Side chain by side chain: a nanobody against acylphosphatase

The starting design is a nanobody (VHH) that the prediction cannot seat with confidence anywhere on its target, acylphosphatase (acyP) from Lacticaseibacillus paracasei. All structures and binding changes here come from a model's assessment of each variant, not from measurement.

Target sequence: MVKLAKQIVVRGRVQGVGFRWATKMIADNLDISGTIENRSDGSVFIQAAGEPLNLAKFVAKVKAGPNPYANVSTYEEQPLEDVPNFRGFQVTG

Starting nanobody: QVQLVESGGGVVQPGRSLRLSCAASGFTFSEYDMGWYRQAPGKQRELVASLSDSGGFTGYADSVKGRFTISRDNSKNTMYLQMNSLKPEDTAVYYCAKDMFYSEPGYGSDYWGQGTQVTVSS

Folding the sequences together gives this model.
Amino acid sequence: MVKLAKQIVVRGRVQGVGFRWATKMIADNLDISGTIENRSDGSVFIQAAGEPLNLAKFVAKVKAGPNPYANVSTYEEQPLEDVPNFRGFQVTG
Amino acid sequence: QVQLVESGGGVVQPGRSLRLSCAASGFTFSEYDMGWYRQAPGKQRELVASLSDSGGFTGYADSVKGRFTISRDNSKNTMYLQMNSLKPEDTAVYYCAKDMFYSEPGYGSDYWGQGTQVTVSS
Repeated sequence: MVKLAKQIVVRGRVQGVGFRWATKMIADNLDISGTIENRSDGSVFIQAAGEPLNLAKFVAKVKAGPNPYANVSTYEEQPLEDVPNFRGFQVTG
Repeated sequence: QVQLVESGGGVVQPGRSLRLSCAASGFTFSEYDMGWYRQAPGKQRELVASLSDSGGFTGYADSVKGRFTISRDNSKNTMYLQMNSLKPEDTAVYYCAKDMFYSEPGYGSDYWGQGTQVTVSS
């Protein structure tokens, strides 16, 4: 069993455009677990864990914008050292 | 279950204003981005305005910028669209939408209201 985990911050036209729920659909289809939330500074914060190939596909879809209304202008990620026990992919805020 | 009920439409002359409301129930309204779409006869449904869950971040189609204002009152589970300086090309059925999915199959009636007709004509 090999899982990788990342935390991700995206900025741009990412709030008010259905970003979080479109991202959850992608995550569920790719068997990615984690969380996603809107931050007060306008960014979206994601924690995502899954098999390396599927996580790479997830990241690519997030960067591209998970729906036609989103526009990701900056993307930042860091590895998560400890993989939390996420239950599916949840919209938390 | 999820219900979205639009109101406030009508027939008005060009240059006038209307205020649409979207009453939401059956879900935690404050957790969702929301939007207004419209569909004119024979046209595809298009995004008009969008609003973050807190109401702090908005987006507008170019055709309505400066004329339309989207807002929400999370304590009343209600979203609004203030439509000023109405034009004949704004004539459409206006729909509120839970969570701004454009192309996702399976998000049918659970994510859309029944619509309210806006007709702008002289």

Numbering runs sequentially along each chain, without an antibody scheme. Each step makes substitutions in the template, the best nanobody so far.

Q: What does Y32F+M100F do? It removes a hydroxyl in CDR1 and puts a ring in CDR3, at positions with no reliable contacts to go by.

A: Predicted binding is essentially unchanged, and the start remains the template. The model does place this variant, with F32 against target W21 and F100 against target G16, V17, G18 and Y69, but these contacts bring no evident advantage.

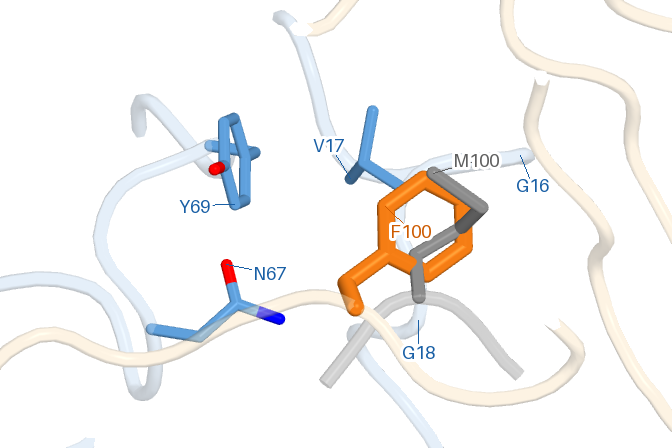
M100F near target G16, V17, G18 and Y69, with the old side chain gray, the new one orange and target residues blue. Here and below, any dashes link polar atoms that lie close in one sampled model; the text goes by what most predictions agree on, which may be fewer bonds.

Q: How about M100I, which trades that flexible CDR3 methionine for a branched side chain?

A: It comes out behind in the prediction and is dropped. Its placement is uncertain, so contacts cannot say why.

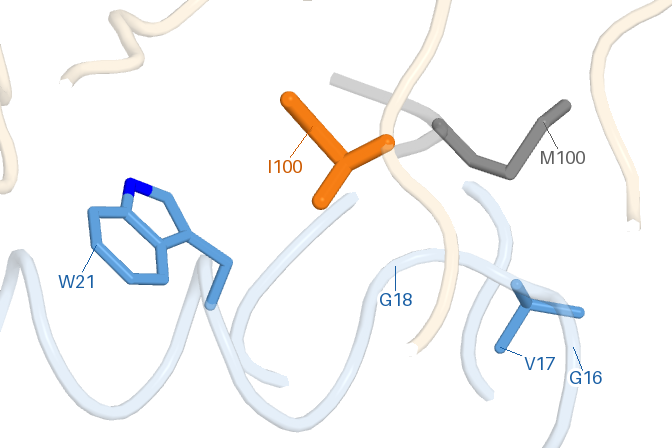
M100I with target G16, V17, G18 and W21.

Q: D99V+F101Y removes a charge and adds a hydroxyl in CDR3, where neither old residue has a known partner. What follows?

A: The prediction stays about level, and the template stands. The nanobody still finds no definite position.

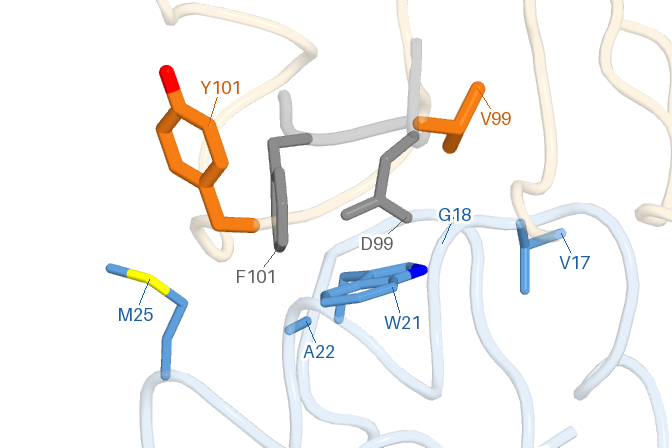
D99V+F101Y with target V17, G18, W21, A22 and M25.

Q: And F57Y+M100L, again at residues with no established contacts, giving a CDR2 ring a hydroxyl and CDR3 a leucine?

A: Predicted binding is improved, and this becomes the template. The nanobody now has a defined seat. Y57 lies against target Q15 and G42 and hydrogen-bonds to the G42 backbone, while L100 rests on target V17 and Y69. The hydroxyl offers a bond that phenylalanine cannot make, and leucine plausibly suits its nonpolar neighbors, but the credit belongs to the pair.

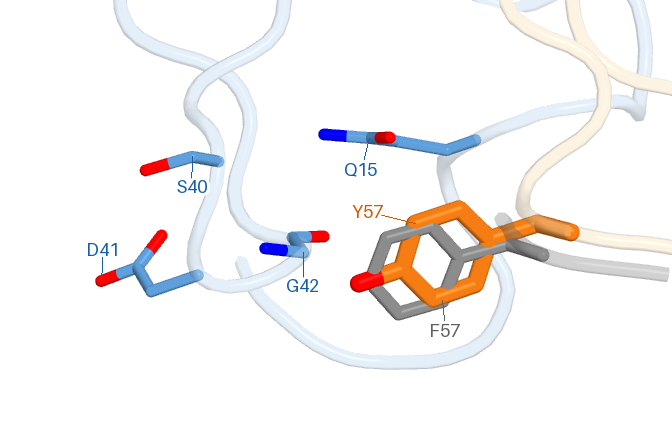
F57Y with target Q15, S40, D41 and G42.

Q: In CDR2, D53 forms a salt bridge with target R20 and a hydrogen bond to target N38, while Y57 meets target Q15 and G42. What happens with D53L+Y57F?

A: Predicted binding is greatly reduced, so the template stays. The defined placement disappears. Neither new side chain can make the old polar bonds, a likely cause, though their shares cannot be separated.

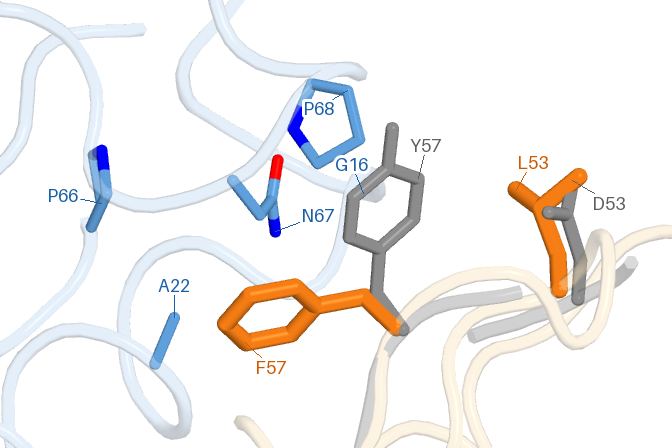
D53L+Y57F, the old binder overlaid on the new pose, with target G16, A22, P66, N67 and P68.

Q: Suppose the step is Y57F+F101H, removing the hydroxyl that reaches target G42 and changing a CDR3 ring that only grazes target Y69?

A: This variant falls far behind in the prediction and is set aside. It has no dependable pose. Since F101 touches so little, suspicion falls on Y57F, although histidine may carry its own cost.

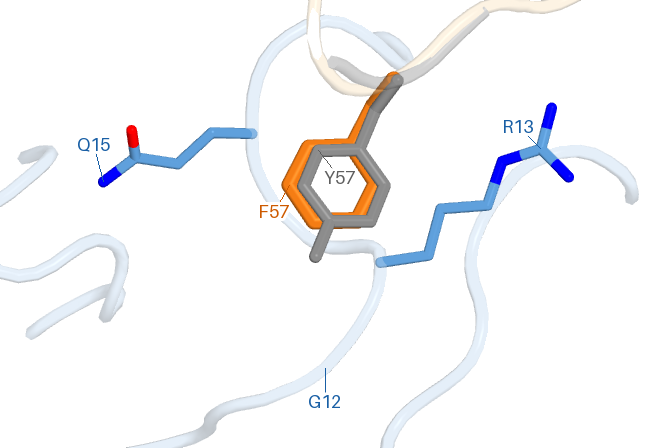
Y57F, the old binder overlaid on the new pose, with target G12, R13 and Q15.

Q: What of Y57F+E104Q, which pairs the same hydroxyl removal with neutralizing a CDR3 glutamate that just brushes target K61?

A: Again predicted binding drops sharply, and the template holds. The model cannot settle on a placement, and the recurring Y57F is the simplest explanation.

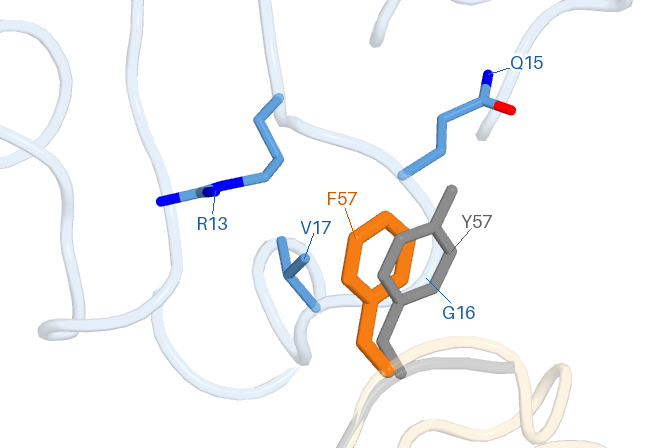
Y57F, the old binder overlaid on the new pose, with target R13, Q15, G16 and V17.

Q: Y102 in CDR3 lies against target M25, N67 and P68. How does Y102A, cutting it to a methyl group, fare?

A: Predicted binding is about the same, and the template keeps tyrosine. A102 touches target A22 and M25. Its neighbors may compensate: binder S103 meets target N67 and hydrogen-bonds to the backbone of target P66, while binder E104 reaches target M25. Binder Y57 loses its bond to target G42, so that particular bond seems dispensable here.

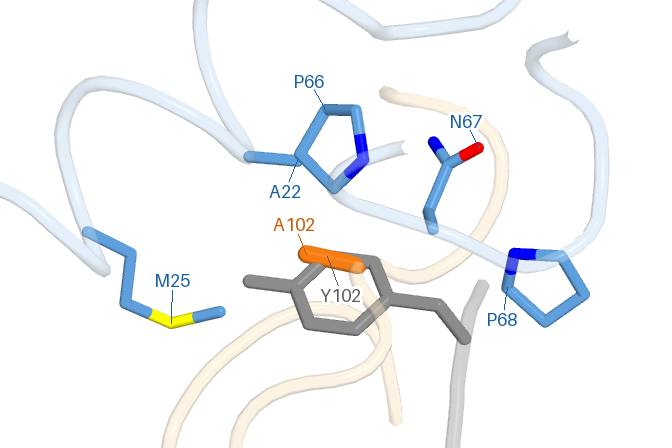
Y102A with target A22, M25, P66, N67 and P68.

Q: Y57F+L100T alters the ring beside target Q15 and G42 and puts a smaller, polar residue where leucine meets target V17 and Y69. Where does it land?

A: Far behind the template in the prediction, and it is discarded. No reliable pose remains. Threonine would probably cover the nonpolar patch less well, but every step containing Y57F does this badly, so the cost of L100T is unknown.

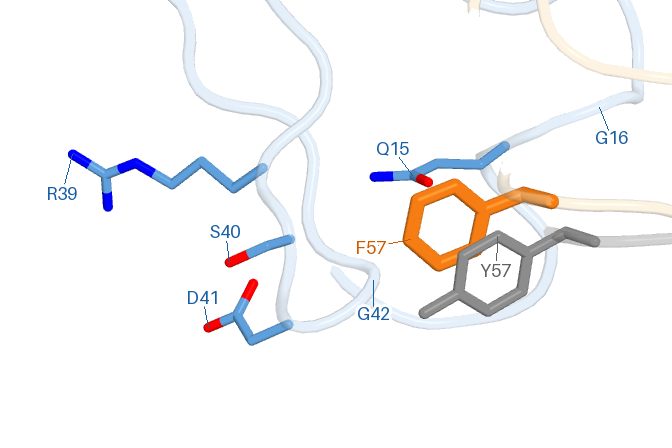
Y57F with target Q15, G16, S40, D41 and G42.

Q: G59 in CDR2 has no side chain and no consistent contact with the target. What does G59H bring?

A: Predicted binding is greatly improved, and H59 joins Y57 and L100 in the template. The histidine lies against target R13 and V17. As the only substitution it earns the credit, probably because its ring fills space that glycine leaves empty beside this target loop.

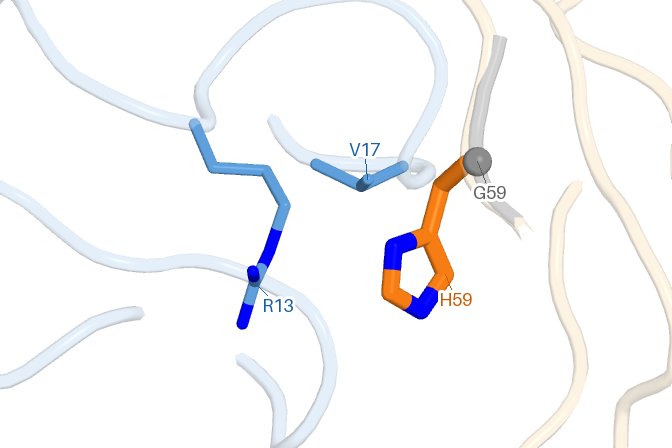
G59H with target R13 and V17.

Q: In this template's CDR3, Y102 rests on target P68 and G108 skims target M25. What comes of Y102M+G108F?

A: Predicted binding is probably reduced, and the pair is not kept. M102 meets target I26, P66 and N67, and F108 meets target Y69. Binder L100 gains contact with target G18 and a bond from its backbone to target N67. However, binder D33 loses its hydrogen bond to the target G16 backbone, and binder D99 leaves target W21. Those losses may outweigh the additions.

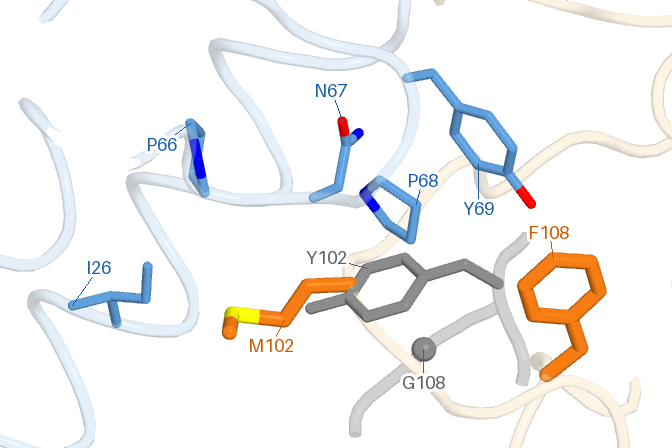
Y102M+G108F, the old binder overlaid on the new pose, with target I26, P66, N67, P68 and Y69.

Q: D33 in CDR1 nestles against target G16 and G18, hydrogen-bonds to the backbone from G16 through G18, and forms a salt bridge with target R20. What if D33E lengthens it by one carbon?

A: The variant comes out far behind in the prediction, and aspartate stays. E33 keeps the backbone bonds and salt bridge and adds a bond to target N38, while binder Y57, L100 and E104 also gain contacts. Lost are the packing of position 33 on target G18, of D99 on target W21 and of L100 on target Y69. The longer side chain may nudge a close fit out of place, but the contacts alone do not explain so large a drop.

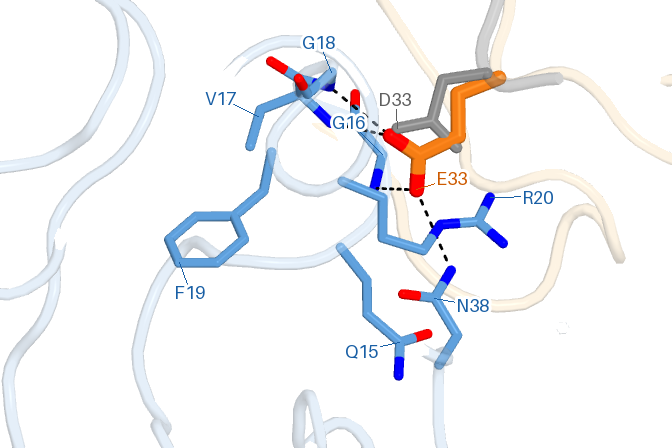
D33E with target G16, V17, G18, R20 and N38.

Q: Y107 in CDR3 leans on target M25. What is the effect of Y107N, a smaller polar replacement?

A: The prediction hardly moves, and the template is retained. N107 has no lasting target contact, and binder L100 parts from target Y69. Neither lost contact appears essential.

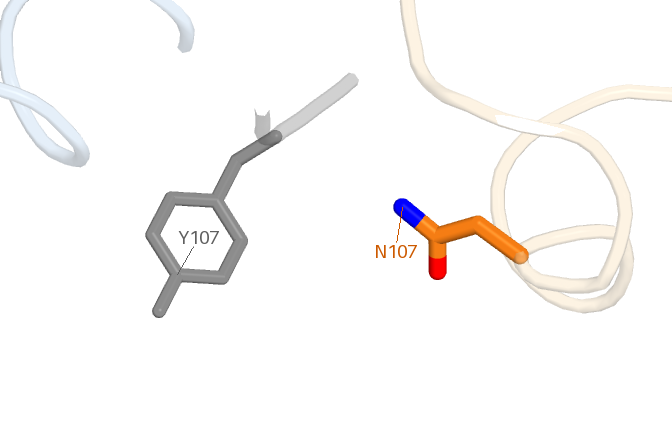
Y107N, the old binder overlaid on the new pose, with no target residue near enough to draw.

Q: F101 in CDR3 now hydrogen-bonds through its backbone to target Y69. How does F101L, exchanging the ring for an aliphatic side chain, compare?

A: It comes out ahead in the prediction and is carried forward. L101 makes the same backbone bond, so the contacts leave the gain unexplained. Leucine may simply fit the loop more easily.

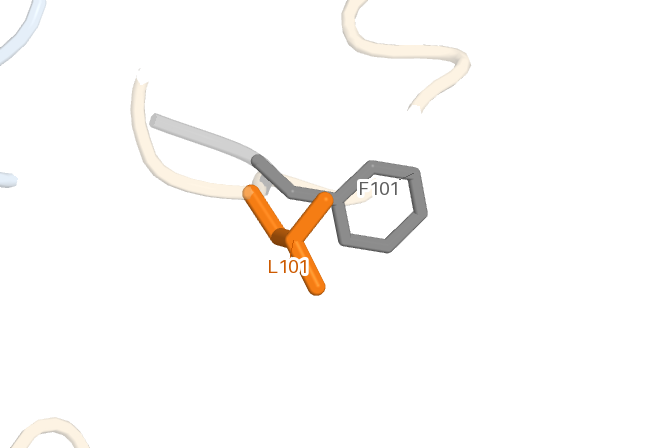
F101L, with no target residue near enough to draw.

The best design of the series is therefore F57Y+G59H+M100L+F101L. Its predicted binding is far better than the start's, and its interface is modelled with confidence.

Final nanobody: QVQLVESGGGVVQPGRSLRLSCAASGFTFSEYDMGWYRQAPGKQRELVASLSDSGGYTHYADSVKGRFTISRDNSKNTMYLQMNSLKPEDTAVYYCAKDLLYSEPGYGSDYWGQGTQVTVSS

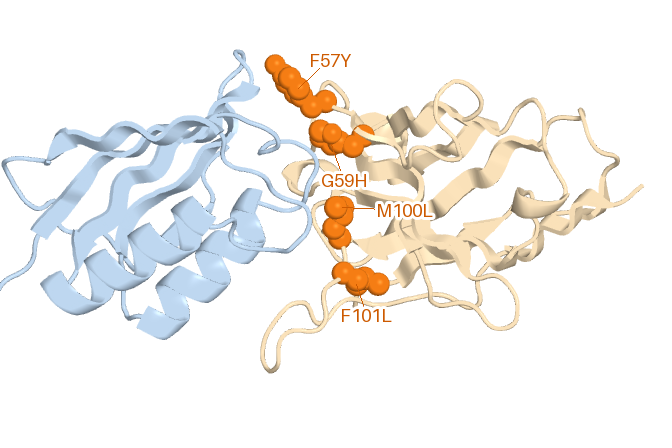
The final complex, target pale blue and binder pale orange, with side chains that differ from the start as orange spheres.

The predictions favor a binder fitted closely around the target's stretch from R13 to R20. That means a short acid at binder position 33, bonding to the target backbone at G16 to G18 and pairing with R20, and histidine rather than glycine at 59, against target R13, G16 and V17 and bonded to the Q15 backbone. They also favor tyrosine at 57 by target Q15, S40 and G42, aspartate at 53 by target R20 and N38, and leucine at 100 by target V17, although these choices are tested only in paired steps. At 101, leucine is preferred to phenylalanine.

Around this center, binder Y32 and D99 lie against target W21, and the untested framework residues Y37 and L47 meet target Y69. The rings at binder positions 102 and 107 can each be given up with little predicted effect. What the predictions discourage is lengthening the acid at 33 and, on the evidence of paired steps, removing the hydroxyl at 57 or adding CDR3 contacts at the expense of those made by binder D33 and D99.